Interviewer: Which surface of the target does the binder cover?

Designer: A stretch of strands and neighbouring loops, with hydrophobic side chains bordered by charged ones, on the AraC-type arabinose-binding/dimerisation domain of a Paenibacillaceae protein. The binder is a nanobody. All structures here are predicted, and effects on binding are judged from those models rather than measured.

Interviewer: Here are the sequences, each numbered straight through, without antibody numbering.

Target: MKLFNLESHLHEKDKYMAPLTAFEKTKVVQIQLTAGNGIPDHMANADLLIVVQKGIVVFEVAGERVELTPSQMLYMEPKEQHSLQAVDDVELLLIRVER

Starting nanobody: EVQLLESGGGLVQAGDSLRLSCAASGRTFRLAIMGWFRQAPGKEREFVAAINLLLDITYYADSVKGRFTISRDNAKNTVYLQMNSLKPEDTAIYYCAAARDIRGGGYYRPEDYDYWGQGTQVTVSS

Predicted complex (target, then binder):
């Protein structure tokens, strides 16, 4: 069993990205963005699950705009092009599963 | 911790290609970014290319865009730098670097990297 304490780094930096854990073909990534900051268009060769801990983030996925809150989870298939921008300070987990 | 080992350097002529490899070992699951820097005699270490291992985003210095390509092997903890259309100005020691997190625009500054390889010499003769 491993317990992970999810700490905010936004008091120090406007962006933070780091791996939290990995097992088999799965990697869990911590991503934190201050309001107005984002990550430009990119794609992954993996299945992606997004869980928001705090705040609101907008994803654009293949031209479709999706607003993601802590009560929602987003799934993206491999090679779906996407970008994201924080509406307010956001803390999220990216779960990346390689096929 | 993490050890980085570069390979693939050598002496080539202008217009030739080389492929550099950087093998990471140790606690590599902690890595967020890997990149390449280079240092010519009498100059400061400069950014060449990097790959965000979490998001698969690549970055390049303006001087190498269109000629160099950074990539990684998903099954190995290895990053590659394919260097095409080499010029004498590309002559340098090439260093692999890695970091445990990405903060702000922290891909182009050497001080934002936690681990460094020993370097591999690339010499491009005219």
């Amino acid at each position: 069993m491993k317990l992970f304490n999810l700490e905010s780094h936004l008091h120090e930096k406007d962006k933070y990205m780091a791996p939290l854990t990995a097992f088999e073909k799965t990697k869990v990534v911590q991503i934190q963005l201050t309001a107005g900051n984002g990550i430009p268009d990119h794609m992954a060769n993996a299945d992606l699950l997004i869980v928001v801990q705090k705040g609101i983030v907008v994803f654009e996925v293949a031209g479709e705009r999706v607003e993601l809150t802590p009560s929602q989870m987003l799934y993206m298939e491999p090679k779906e092009q996407h970008s994201l921008q924080a509406v307010d300070d956001v803390e999220l987990l990216l779960i990346r599963v390689e096929r | 911790e993490v050890q980085l080992l570069e390979s693939g350097g050598g002496l080539v002529q202008a217009g030739d290609s080389l492929r550099l490899s950087c093998a990471a070992s140790g606690r590599t699951f902690r890595l967020a970014i890997m990149g390449w820097f280079r240092q010519a005699p009498g100059k400061e270490r400069e950014f060449v290319a990097a790959i965000n291992l979490l998001l698969d985003i690549t970055y390049y210095a303006d001087s190498v865009k269109g000629r160099f390509t950074i990539s990684r092997d998903n099954a190995k903890n290895t990053v590659y730098l394919q260097m095409n259309s080499l010029k004498p100005e590309d002559t340098a020691i090439y260093y692999c670097a890695a970091a445990r997190d990405i903060r702000g625009g922290g891909y182009y500054r050497p001080e934002d990297y936690d681990y460094w390889g020993q370097g591999t010499q690339v010499t491009v003769s005219s």

How do they meet?

Designer: In the nanobody's CDR2, L54 nestles against target M17, A18, P19 and V29, while L55 touches M17 and I39, I57 touches H42, and D56 forms a salt bridge with R96. In CDR3, I102 and G104 make backbone hydrogen bonds with target M17 and K15, D101 rests against Y16, and R103 pairs with E12.

Interviewer: What does L54→E do?

Designer: It is predicted to impair binding severely. The leucine fills a hydrophobic patch and makes a backbone hydrogen bond to target R96, whereas the glutamate variant cannot be placed reliably on the target. Burying a charge among nonpolar side chains is probably too costly.

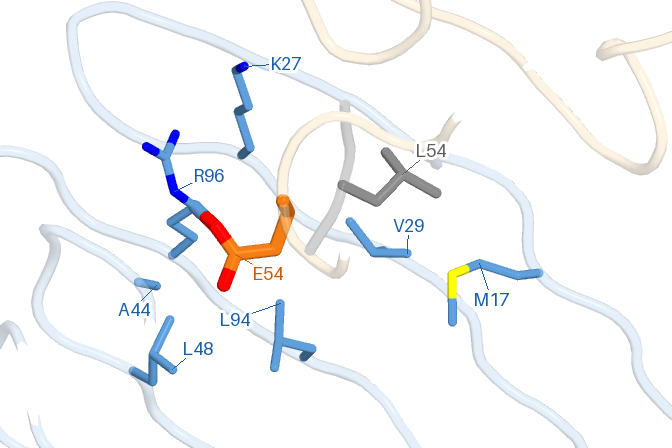
L54→E near target M17, V29 and R96, with the old side chain gray, the new one orange and target residues blue. The close-ups each come from a single predicted structure, whose polar contacts are dashed; the text follows the consensus of the predictions, so the two can differ.

Interviewer: And I102→D/R103→Y, in CDR3?

Designer: That variant comes out behind in the prediction. D102 keeps the backbone bond with target M17, but Y103 retains only the K13 contact, giving up Y16 and the E12 salt bridge. Binder D101 also leaves Y16, and G104 loses its bond with K15. New contacts from binder F29 to target T21 and A22 apparently don't compensate.

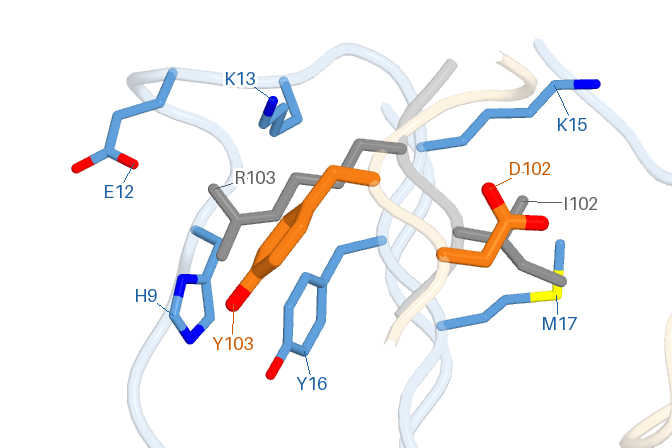
I102→D/R103→Y with target E12, K13, Y16 and M17.

Interviewer: How about D56→Q/I57→D/G104→R?

Designer: It is expected to reduce affinity sharply, and no dependable complex emerges. The mutations remove the charge that pairs with target R96, the hydrophobic side chain against H42, and the glycine bonded to K15. Any of these could be responsible.

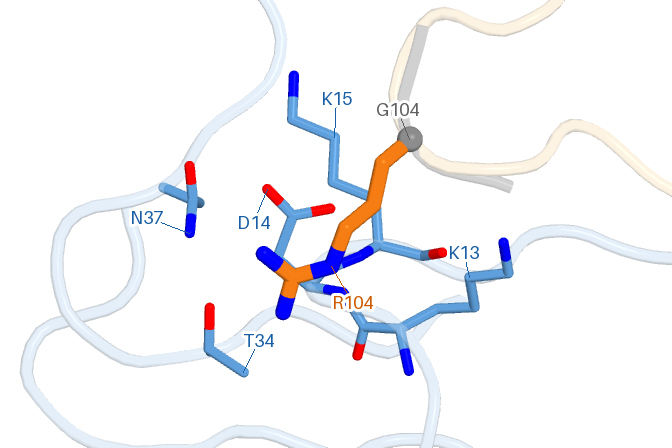
G104→R near target K13, D14 and K15, with the variant laid onto the earlier design's pose.

Interviewer: What happens with L53→N/D56→W?

Designer: This CDR2 pair falls far behind in the prediction, again without a trustworthy binding position. L53 only grazes target K27, so I suspect the tryptophan, which is bulky and cannot form a salt bridge with R96. Neither mutation appears alone, though.

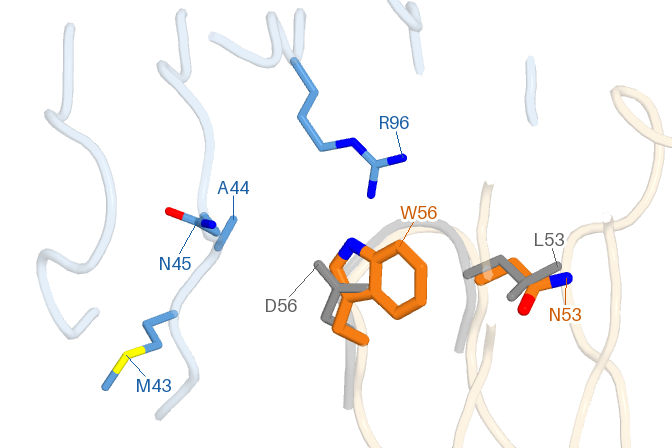
L53→N/D56→W beside target M43, A44, N45 and R96.

Interviewer: And D101→A?

Designer: It is predicted to improve binding and becomes the best design so far. Alanine touches target Y16 just as aspartate does. The aspartate has no salt bridge there, so a small nonpolar group may offer the same contact without the cost of stripping water from a charge.

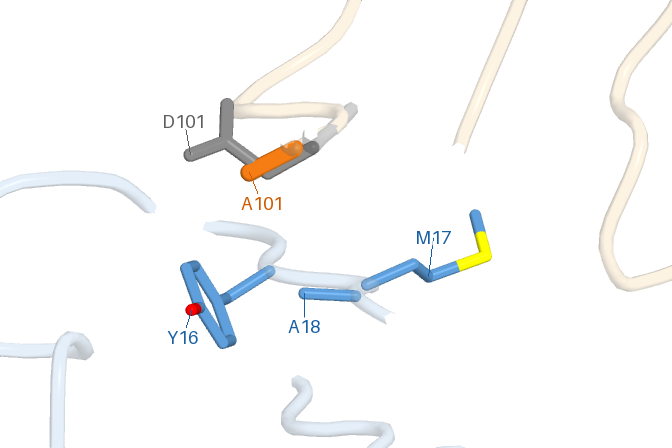
D101→A next to target Y16, M17 and A18.

Interviewer: With A101 in place, what does L54→S do?

Designer: A large drop in affinity is expected. Serine keeps the backbone bond to target R96 and the V29 contact, but no longer reaches M17, A18 or P19. Binder L53 gains a backbone bond to target K27, while framework R72 comes near that similarly charged lysine. The leucine's hydrophobic bulk seems to be what is missing.

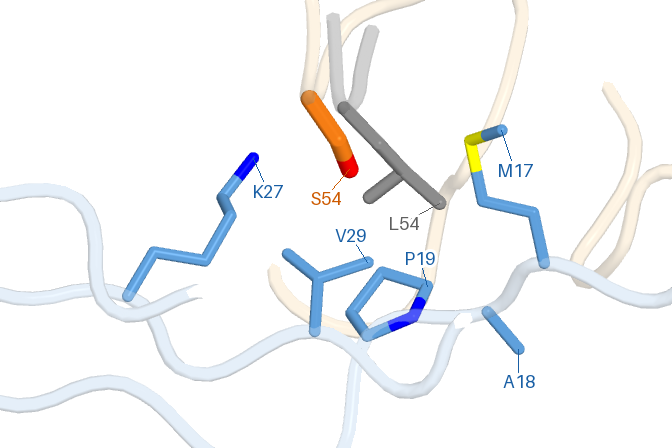
L54→S among target M17, A18, P19, K27 and V29.

Interviewer: What about R100→T?

Designer: Predicted binding is essentially unchanged, so R100 stays. Both side chains only skim target A18 and P19, which suggests this CDR3 arginine contributes little.

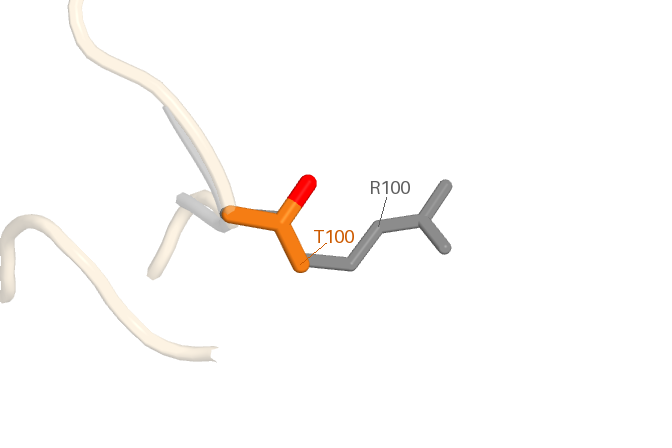
R100→T, with no target residue close enough to be drawn.

Interviewer: How does L31→P/L54→V/I102→V fare?

Designer: It comes out far behind in the prediction. V54 holds target A18 and V29 but loses M17 and P19, and binder R103 slips off Y16. V102 keeps its backbone bond and adds contact with M17, while CDR1 position 31 remains at the fringe of P19. Valine may be too short at 54, though the other mutations could contribute.

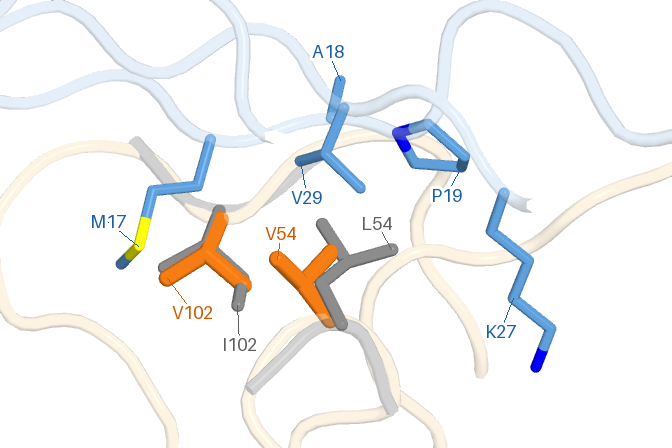
L54→V/I102→V with target M17, A18, P19 and V29.

Interviewer: And A101→D/I102→A/G104→Y?

Designer: The combination is predicted to impair binding greatly. D101 trades the contact with target Y16 for a salt bridge with K13. A102 and Y104 lose the backbone bonds with M17 and K15, although the tyrosine leans on K15. Binder F29 gains P19, L20 and T21, but such contacts are probably poor substitutes for the backbone pairing.

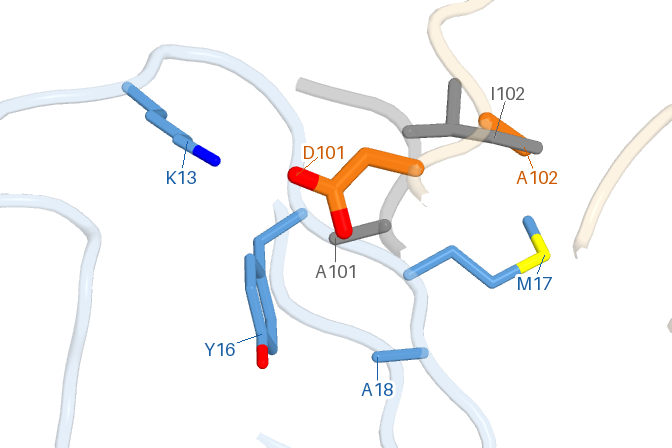
A101→D/I102→A near target K13, Y16, M17 and A18.

Interviewer: What comes of R30→I/G106→D?

Designer: The pair is expected to enhance affinity and is carried forward. In CDR3, G106 has no lasting contact, whereas D106 forms a salt bridge with target K13. Binder L55 also gains H42. CDR1 position 30 only brushes P19 either way, so the new charge pair is the likelier reason, though the mutations aren't separated.

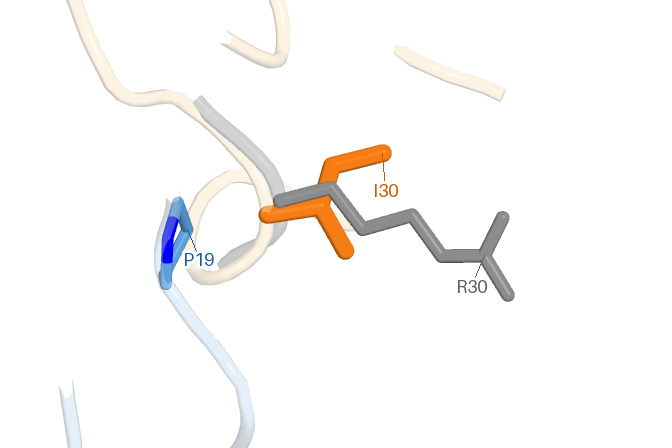
R30→I beside target P19.

Interviewer: From there, what about L31→Y/L54→V/R103→W?

Designer: In the prediction it lands far behind the best design so far. W103 spreads over target H9 and E12 as well as K13 and Y16, and binder I30 gains P19, T21 and A22, while Y31 stays marginal. But V54 loses A18 and the backbone bond to R96, and D106 loses K13. The added surface seems not to repay those losses.

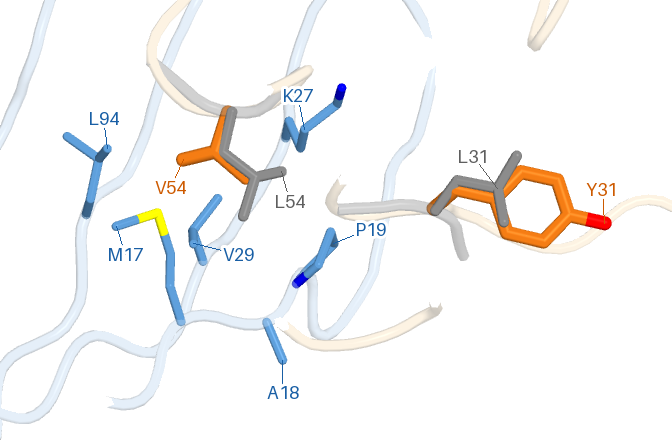
L31→Y/L54→V with target M17, A18, P19 and V29.

Interviewer: And A32→P/R100→Q?

Designer: Affinity is expected to fall steeply, which the contacts don't explain. P32 presses on target P19, where alanine makes only glancing contact, and Q100 stays as peripheral as arginine. Proline might distort the CDR1 backbone, but that is a guess.

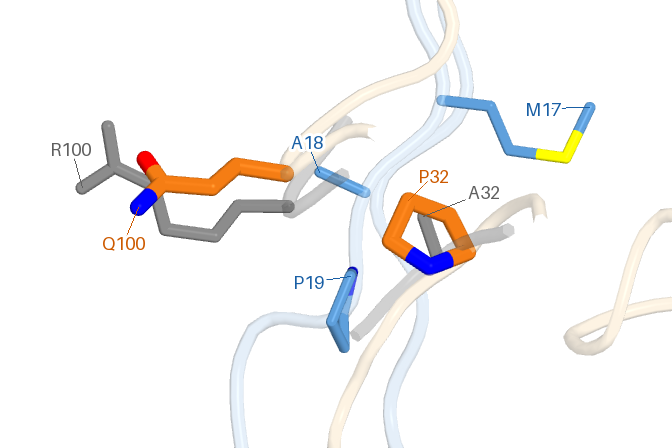
A32→P/R100→Q near target M17, A18 and P19.

Interviewer: What does L54→H/A101→V do?

Designer: It is predicted to impair binding heavily, leaving no convincing placement on the target. Histidine brings a polar ring to the hydrophobic patch around target M17 and V29, a plausible misfit given the other replacements at 54. Valine's extra bulk against Y16 can't be judged separately.

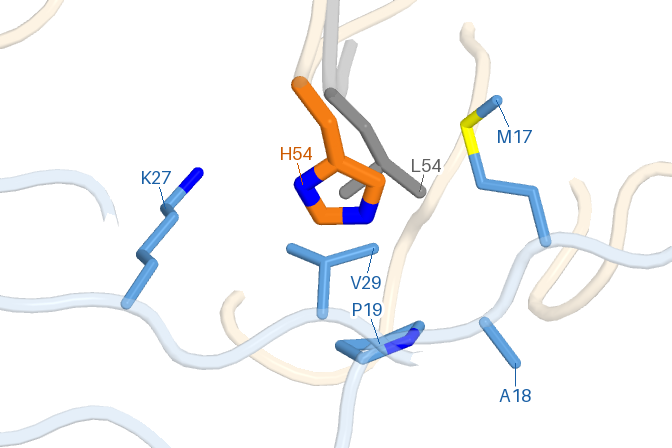
L54→H among target M17, A18, P19 and V29.

Interviewer: And R100→E?

Designer: It comes out about level in the prediction and isn't kept. Glutamate, like arginine, hardly reaches target A18 and P19. Since even reversing the charge makes little difference, this side chain probably lies outside the working interface.

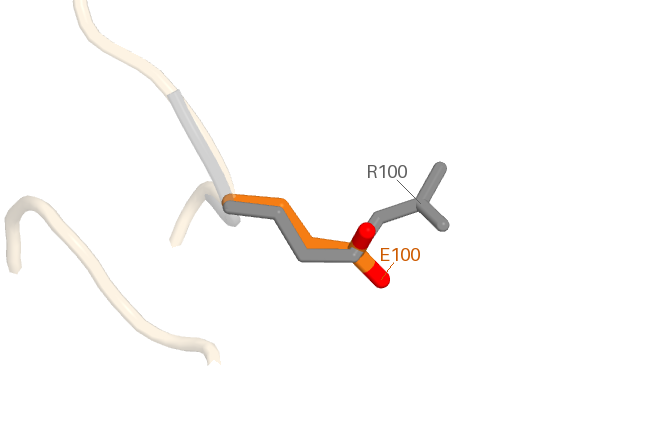
R100→E, with no target residue near enough to show.

Interviewer: How about I30→F/R100→K/R103→Y?

Designer: That variant is expected to reduce affinity. Positions 30 and 100 remain marginal, and Y103 keeps the contacts with target K13 and Y16. Binder F29 gains T21, but D106 loses its salt bridge with K13. The same bridge disappears in the W103 variant, so a ring at 103 may disturb it.

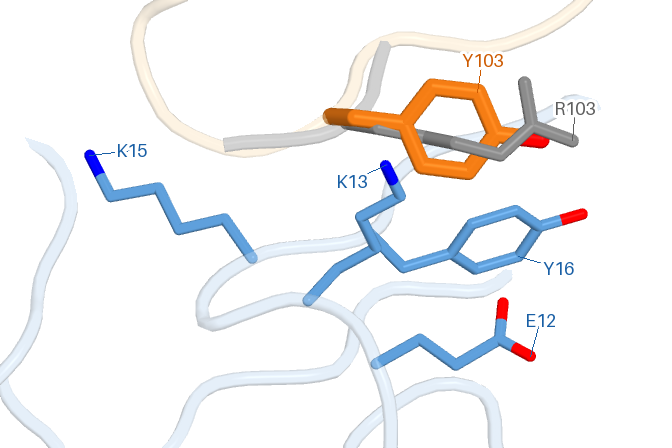
R103→Y with target E12, K13, K15 and Y16.

Interviewer: What happens with I30→S/L55→V/R103→K?

Designer: There is no clear change in predicted binding, so it isn't adopted. V55 keeps target M17 and H42 but loses I39, while binder I57 gains P40. S30 stays at the edge. K103 lies along K13 and Y16 as arginine does, suggesting that a long, flexible, positive side chain suits that spot.

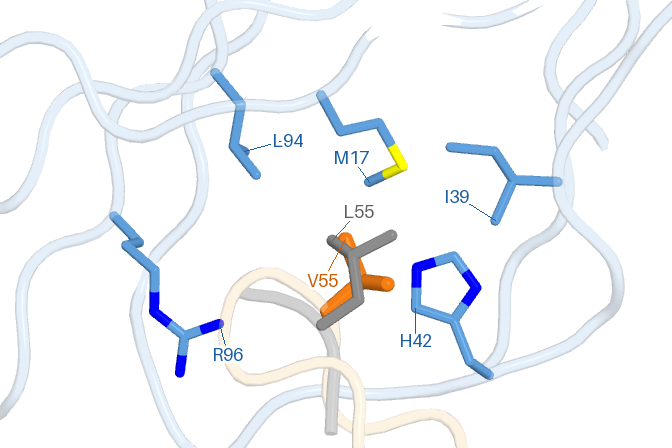
L55→V near target M17, I39 and H42.

Interviewer: And F29→S/I30→E/D112→M?

Designer: This one comes out ahead in the prediction and becomes the best design so far. The contacts offer no clear reason. CDR1 positions 29 and 30 still only graze target P19, S29 drops a faint touch on A22, and CDR3 position 112 has no stable contact before or after. Polar residues may suit the exposed CDR1 edge, but no single mutation can be credited.

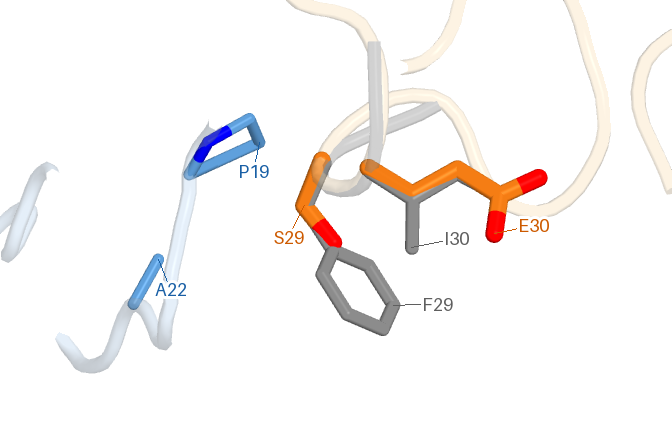
F29→S/I30→E beside target P19 and A22.

Interviewer: What does Y108→D do?

Designer: Expected affinity stays about the same, and Y108 is retained. Neither side chain at this CDR3 position engages the target consistently, so there is probably little to gain or lose.

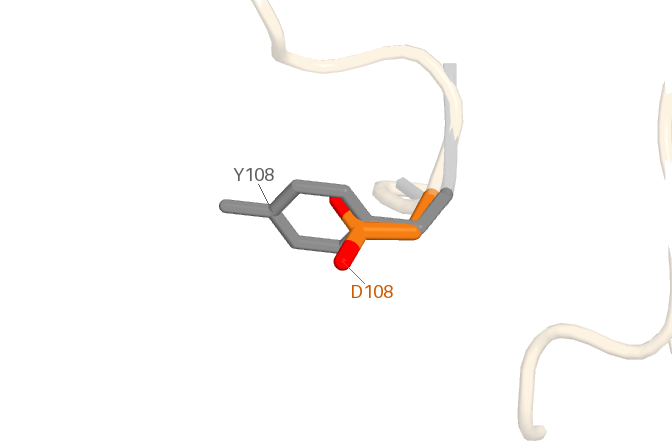
Y108→D, with no target residue within drawing range.

Interviewer: And G104→I?

Designer: It is predicted to impair binding severely. Isoleucine touches target K15 but loses the backbone bond with it. Binder R103 lets go of E12 and K13, and D106 loses its salt bridge with K13. Glycine probably permits a loop shape or close approach that bulky residues cannot, which also fits the arginine and tyrosine variants.

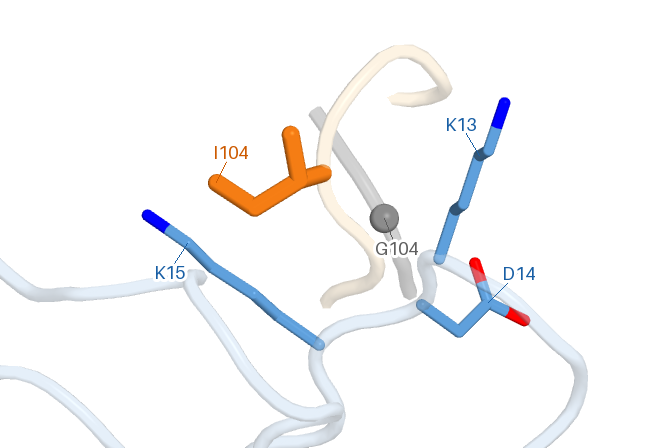
G104→I next to target K13, D14 and K15.

Interviewer: Which design is best overall?

Designer: The one carrying F29→S/R30→E/D101→A/G106→D/D112→M. It comes out far ahead of the starting nanobody in the prediction, with a confidently modelled interface.

Its sequence: EVQLLESGGGLVQAGDSLRLSCAASGRTSELAIMGWFRQAPGKEREFVAAINLLLDITYYADSVKGRFTISRDNAKNTVYLQMNSLKPEDTAIYYCAAARAIRGGDYYRPEMYDYWGQGTQVTVSS

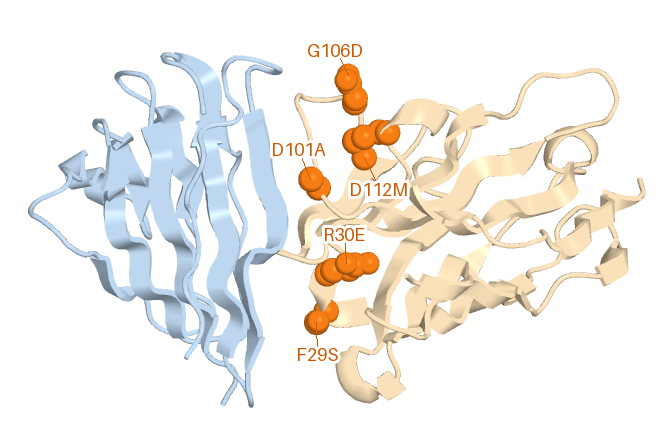
The whole final complex, with the target pale blue, the binder pale orange and side chains that differ from the start as orange spheres.

Interviewer: So what does this target want from a binder?

Designer: In CDR2, the predictions favor leucine at 54, covering target M17, A18, P19 and V29. Beside it they favor hydrophobic residues at 55 and 57 against M17, I39 and H42, and aspartate at 56 facing R96, although these positions change only in combination.

In CDR3, they favor a small nonpolar residue at 101 against target Y16, and backbone pairing from I102 and G104 to M17 and K15. A long positive side chain at 103 and an aspartate at 106 complement target E12 and K13. Binder positions 100 and 108 appear tolerant, and the CDR1 edge at 29 and 30 can be polar.

They disfavor shorter, polar or charged replacements at 54 and bulk at 104, and less certainly rings at 103 or proline in CDR1. Above all, avoid gaining peripheral contacts at the expense of the hydrophobic patch, the backbone bonds or the salt bridges.